The target was pyridoxamine 5-phosphate oxidase from Actinomycetes.

Target sequence: MPGPMSPAGRAAFLAASHVAILSVAGADGRPPLSSPVFYHYEPGGDLTFFTNTQGRKTRKAELIAAAGAVTVTVQTEDMPYKYVTIEGSVVSSGPATPDAMKKIAERYMPAEYADGFVQGEFAHPESAPVLYTVRPQRWFSSDLSEEPA

Starting minibinder sequence: MIEINLEESYGFMRAMEEISELEIGEAVRIKANKETVFLIDIIKKLFSPLRRVVRKEGDFYIVERI

This is the structural model for those sequences.
Amino acid sequence: MPGPMSPAGRAAFLAASHVAILSVAGADGRPPLSSPVFYHYEPGGDLTFFTNTQGRKTRKAELIAAAGAVTVTVQTEDMPYKYVTIEGSVVSSGPATPDAMKKIAERYMPAEYADGFVQGEFAHPESAPVLYTVRPQRWFSSDLSEEPA
Amino acid sequence: MIEINLEESYGFMRAMEEISELEIGEAVRIKANKETVFLIDIIKKLFSPLRRVVRKEGDFYIVERI
């Protein structure tokens, strides 16, 4: 029978490398905006992700600033199906550092490419990487596995 | 249609942000080569749940929000 994960289990699941969907409250009658993000998380800590608007205003950045809160969902794509969702407040946002960006990027791309990627983002004059820190406040999870071990 | 070249040093983040901002029916066109095509696979993984469908057209990849 499906059920919520243990606190340790859901934290470990969120700490593993998954495709994450960030959702933020919409404005002007539109539904929530959803966007994939690269993120980093360690159990007991906060979740971080970055964006790079390259000097442009984006709807995503504006909505995050207005709401001050987001949800982040990760899940498996194949059986056994599992998910973890956090609702969290954006406790900080500001210029990303190369080290913070690399810590995130290397979870999703080859290490050699991640180094060049980070260097390129910080060398480009129009680049404006922003690091967001999200403090988890509420957790939702389910393990829909049908079979015990 | 915006064209993005993944060989440029900031091309991947530009692609991520543009695809994120697509409205229904809009698309971006992405150029990749053998060294950068793995980024297309990442884009597919990240955006398919959000109805951004990737298709190949010759030497380019089209990412459309449906």

All structures and outcomes here were predicted rather than measured, and real binding may differ.

The first step, R14A+E17Q+E18L, scored far below the starting design, which remained the parent. In the binder's first helix, E17 had formed a salt bridge with target K60 and E18 with target R56, while R14 sat near the like charge of R56. The swaps removed that possible repulsion but also both acids, and the variant could not be placed reliably on the target.

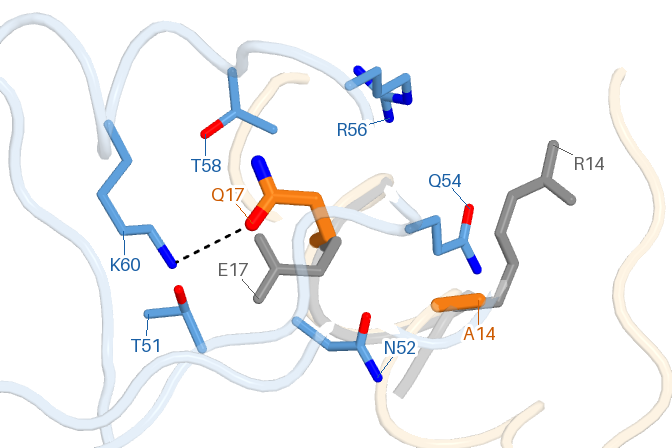
E17Q and R14A near target N52, R56 and K60, with old side chains in gray, new ones in orange and target residues in blue. These views use one predicted model apiece and draw its polar contacts as dashes; the text goes by what most predictions agree on, which may be fewer bonds.

E17N+F47M was also expected to hurt badly. Asparagine lacked the charge that had paired binder E17 with target K60, and methionine replaced a second-helix ring that had rested on target P36. No dependable complex emerged, so either loss could have mattered.

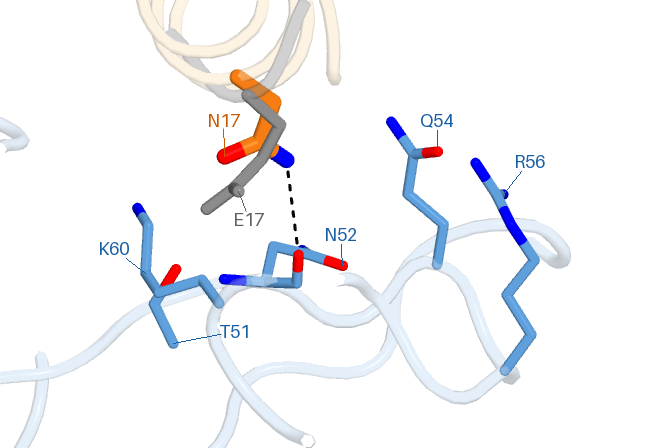
E17N beside target N52, R56 and K60.

With E17N+E18Q+F38V, computed binding went down sharply. The acids facing target K60 and R56 became neutral amides, and binder F38, which had lain against target P110 and Y113, shrank to valine. The binding mode became uncertain. Amides can hydrogen bond but cannot offset a positive charge, so they may have been poor partners for this basic patch.

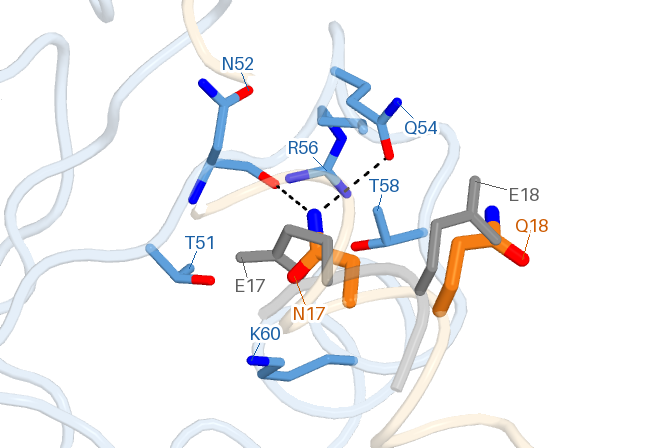
E17N and E18Q with target R56, T58 and K60.

F12Y+E18Q was predicted to be very harmful. Binder F12, in the first helix, had nestled against target F38 and M109, a nonpolar setting where tyrosine's hydroxyl might have lacked a partner. E18Q again removed the charge opposite target R56. Keeping binder E17 was not enough to preserve a well-defined complex.

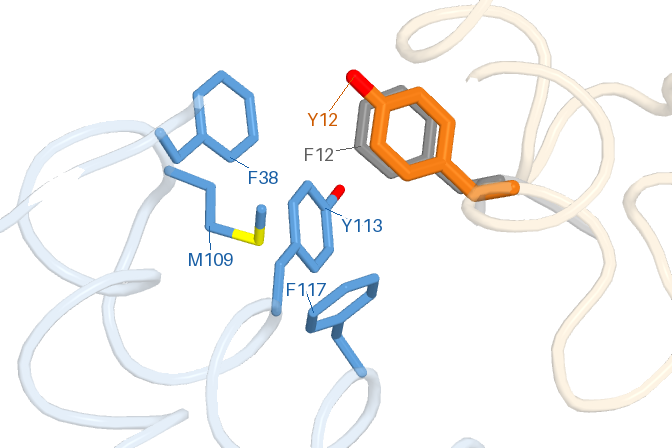
F12Y among target F38, M109, Y113 and F117.

The next step, M13N+L46I+V53I, scored far below the parent. Binder M13 had reached from the first helix to target F50, T51, F117 and E121, and L46 from the second helix to target V19, P36 and F38. Binder V53, on a strand, had no lasting contact. A short, polar asparagine seemed ill suited to the aromatic surroundings of position 13, but the variant's placement was too uncertain to show which swap was responsible.

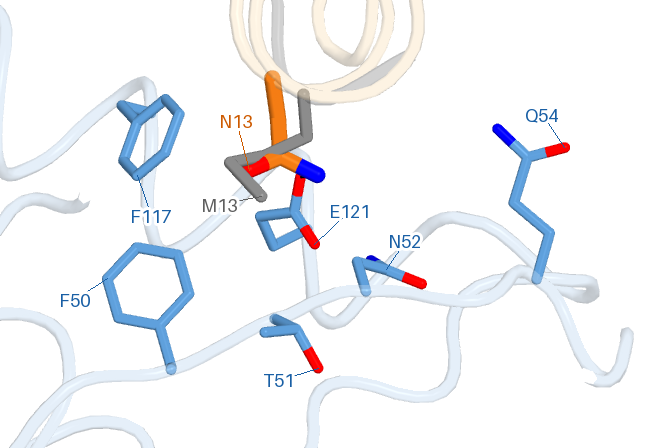
M13N with target F50, T51, F117 and E121.

S9N+E21D+L50F was expected to hurt. Binder E21, in the first helix, had lain along target T58 and R59 and hydrogen bonded to the backbone of R59 and K60. Aspartate kept the charge but only grazed T58 and R59, suggesting that reach mattered. In the binder's loops, N9 merely brushed the target, as serine had, and F50 covered the same target residues as leucine: I21, S34, S35 and P36. A new contact between binder E17 and target T51 did not make up the difference.

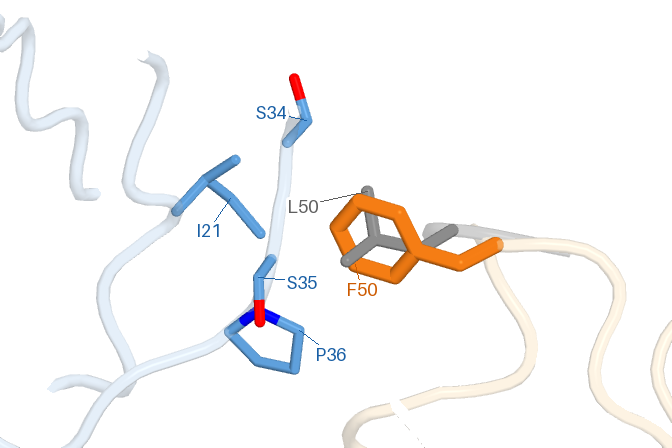
L50F against target I21, S34, S35 and P36.

Computed binding fell steeply with E17A+K45A+L46A. Besides removing the acid paired with target K60, the swaps cut back the second helix, where K45 had touched target V19 and L46 had covered V19, P36 and F38. No reliable arrangement was found, plausibly because charge pairing and nonpolar packing were stripped away together.

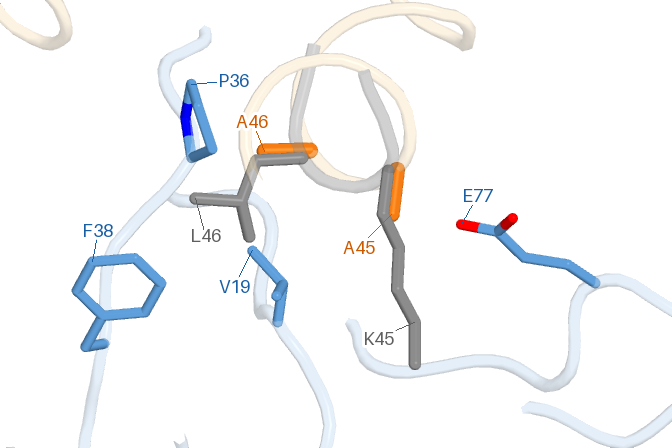
L46A and K45A near target V19, P36, F38 and E77.

Y10L+E23Q, both in binder loops, scored below the parent. Y10 had leaned on target H124; leucine kept that contact, added target Q54, E121 and S127, and hydrogen bonded to Q54 through its backbone. However, Q23 gave up the salt bridge to target R30, and the unchanged binder E21 lost its hold on target T58, R59 and K60. Those losses may have outweighed the extra packing.

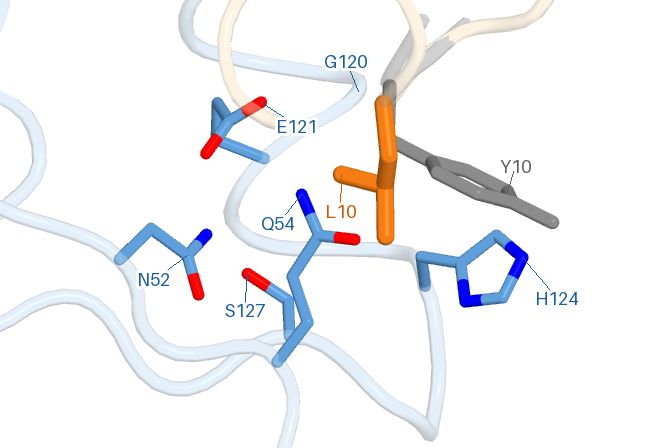
Y10L with target Q54, E121, H124 and S127.

E21R+F47W was predicted to be harmful. Arginine traded binder E21's hydrogen bonds to the target backbone for a position near the like charge of target R56, while W47 stayed on target P36 as phenylalanine had. Elsewhere, binder M13, S20 and E23 lost their respective contacts with target T51, S35 and R30. Reversing a charge beside a basic patch looked the likelier cause.

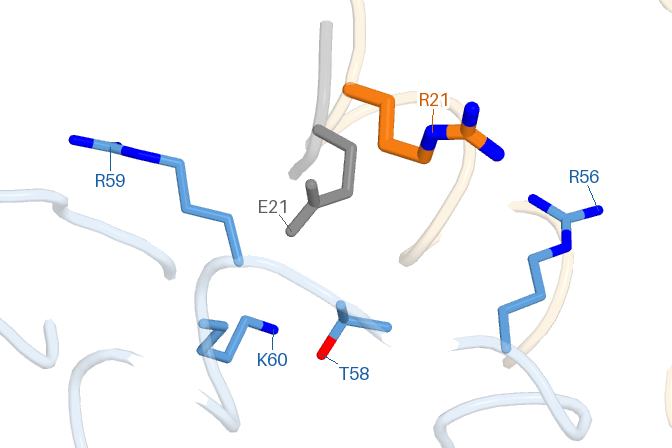
E21R beside target R56, T58, R59 and K60.

With Y10G+K45R+L46M, computed binding went up greatly, and this variant became the parent. G10 gave up tyrosine's contact with target H124 but made a backbone hydrogen bond to target Q54. R45 still lay on target V19 and also formed a salt bridge with E77. M46 kept leucine's contacts with target V19, P36 and F38 and extended to V37, while binder P49 came to rest on target I21. Glycine's backbone freedom, arginine's reach and methionine's longer, unbranched chain could each have helped, but none was tested alone.

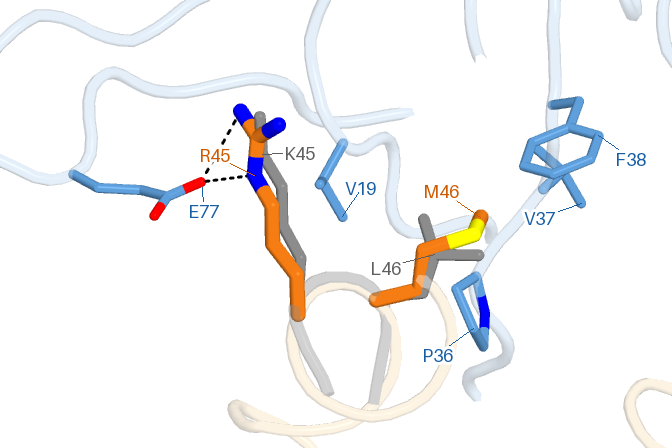
L46M and K45R with target V19, P36, V37, F38 and E77.

On this new parent, F38K+L39Y+L50K was expected to hurt severely. Binder F38 and L39, in the second helix, had both touched target Y113, and binder L50 had covered target I21 and the strand from S34 to P36. The variant had no trustworthy placement. Lysine is costly to shield from water, so putting it at largely nonpolar contacts was a plausible cause.

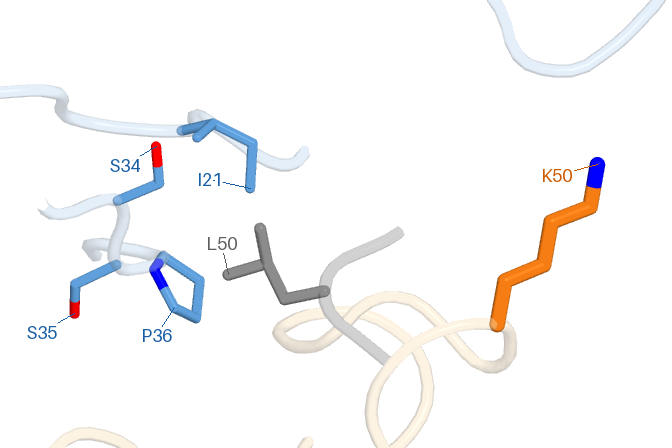
L50K, overlaid on the parent's pose, near target I21, S34, S35 and P36.

R14S+E17N scored far below the parent. S14 relieved the like-charge contact with target R56 and hydrogen bonded to target Q54. N17 kept the hydrogen bond that E17 made to the backbone of target N52 in this parent, and it touched R56, but the salt bridge to K60 was gone. Binder S20 also lost its bond to target S35, and binder E21 its contact with target T58 and bond to R59. The new hydrogen bonds apparently could not compensate for the missing charge pair and the loosening farther along the helix.

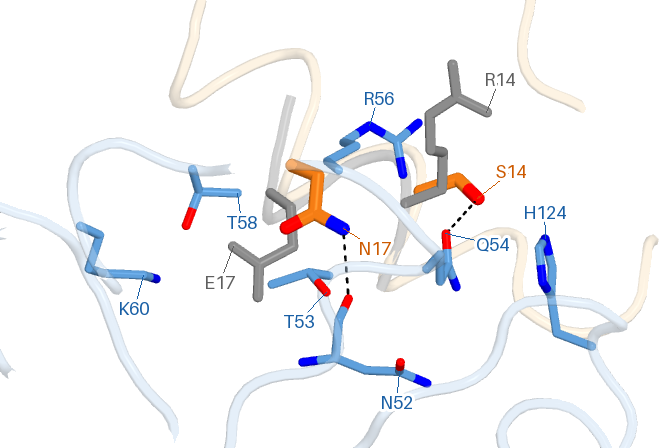
E17N and R14S near target N52, Q54, R56 and K60.

S9N+S20T was predicted to be helpful, and both swaps were carried into the next parent. N9 touched target G120 just as serine had. In the first helix, T20 preserved the hydrogen bond to target S35 and added packing against that residue, consistent with threonine keeping a hydroxyl while gaining a methyl group. The contacts pointed toward S20T, although its effect was not separated from that of S9N.

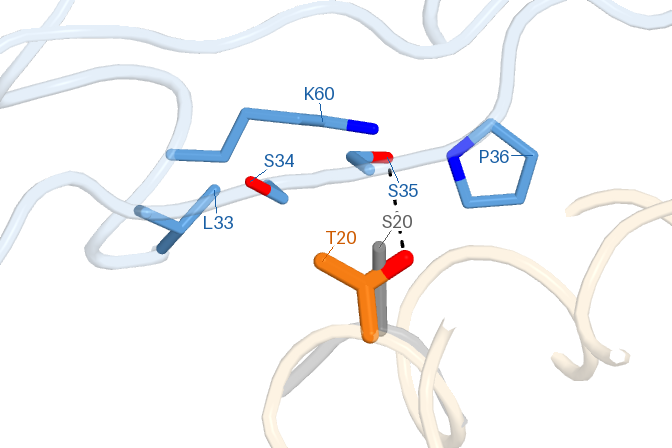
S20T with target L33, S35, P36 and K60.

L39K+F47W left computed binding about level, and the parent was kept. Binder L39 no longer had a persistent target contact, and lysine made none either. W47 spread from target P36 onto S35, while binder T20 shifted its packing from S35 to target L33 and K60. Binder E17 lost its bond to target N52, and P49 its contact with target I21, so gains and losses may have cancelled.

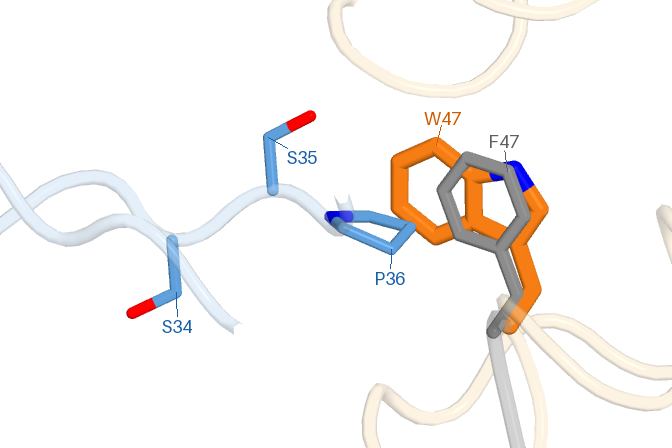
F47W beside target S34, S35 and P36.

F38W+F47W was predicted to be harmless but offered no clear gain, so it was not adopted. Binder W38 kept target Y113 and added M109, and W47 again covered target S35 and P36. Binder N9 picked up target H124, and T20 moved its packing from target S35 to L33. Against this, binder E17 and E21 lost hydrogen bonds to the backbone of target N52 and K60, respectively. The larger rings seemed to rearrange the interface without improving it.

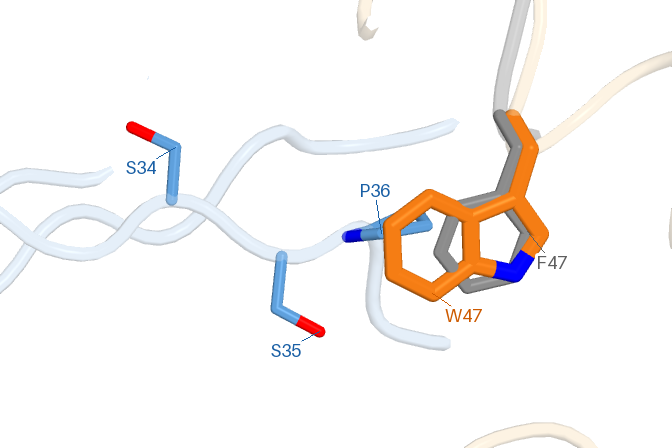
F47W with the target strand residues S34, S35 and P36.

F38W+R51A scored far below the parent. W38 again reached target M109 and Y113, binder E17, T20 and E21 changed as in the previous step, and binder M16 gained target P36. Neither arginine nor alanine at binder loop position 51 engaged the target consistently, so the contacts did not explain the drop. R51 may have supported the binder's own structure, but this variant also lacked the previous step's F47W, leaving the cause open.

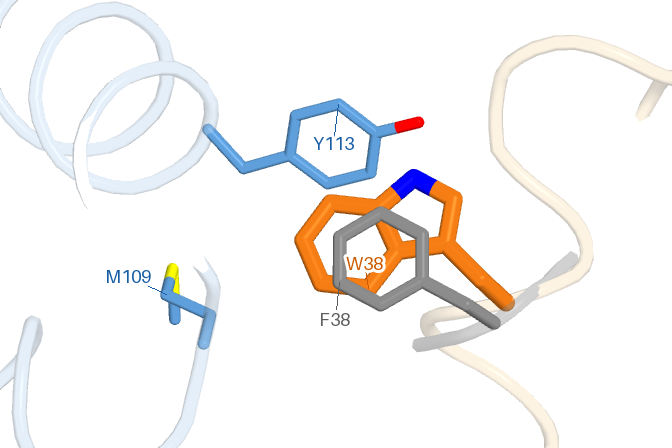
Binder F38W against target M109 and Y113.

M13A+E18Q+R65Q was expected to hurt greatly. In the parent, M13 had fitted among target F50, T51, N52, F117 and E121, a space alanine was probably too small to fill. E18Q removed the charge paired with target R56. R65Q, on a binder strand, took a like charge away from target R30, yet the combination yielded no convincing complex.

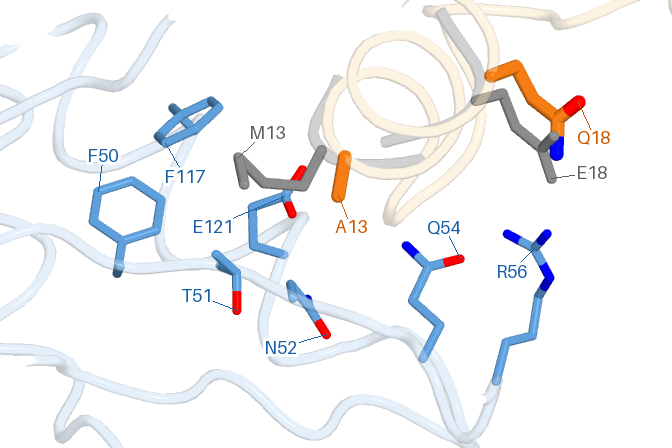
M13A and E18Q with target F50, T51, R56, F117 and E121.

The best design overall carried S9N+Y10G+S20T+K45R+L46M. It scored far above the start, and its interface was predicted with confidence.

Final sequence: MIEINLEENGGFMRAMEEITELEIGEAVRIKANKETVFLIDIIKRMFSPLRRVVRKEGDFYIVERI

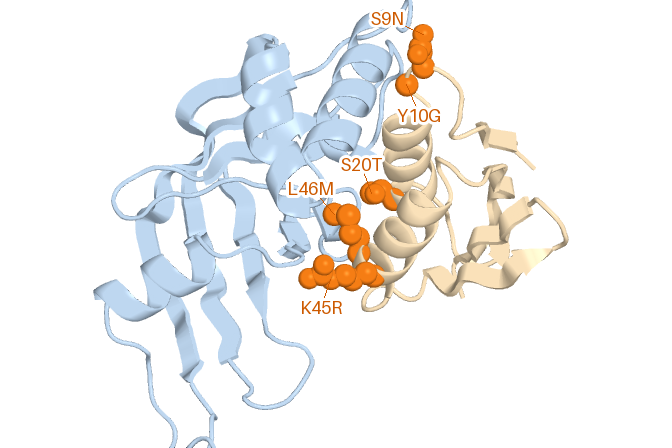
The whole final complex, with the target in pale blue, the binder in pale orange and side chains that differ from the start as orange spheres.

Taken together, the predictions favored a binder that met the target's basic residues with glutamates: E17 at target K60, E18 at R56, E23 at R30, and E21 reaching the backbone of R59 and K60. Every variant that neutralized position 17 or 18 scored far below its parent, and those that shortened or reversed E21 or neutralized E23 scored below theirs. Since swaps always came in combination, these preferences were inferred.

For packing, the predictions favored long or aromatic nonpolar side chains: binder M13 against target F50 and F117, F12 against target F38 and F117, M46 across target V19 and P36 to F38, and F47 and L50 around target P36. Around these, the best design used glycine at 10 for backbone hydrogen bonds to target Q54 and G120, threonine at 20 for target S35, and arginine at 45 on target V19, although its salt bridge to E77 did not persist in the final model. Tryptophan was tolerated at binder positions 38 and 47 in some combinations, without benefit. The changes to avoid, by these predictions, were losing the acids, putting small or polar residues at 13, trimming 46, and placing lysine on the nonpolar contacts.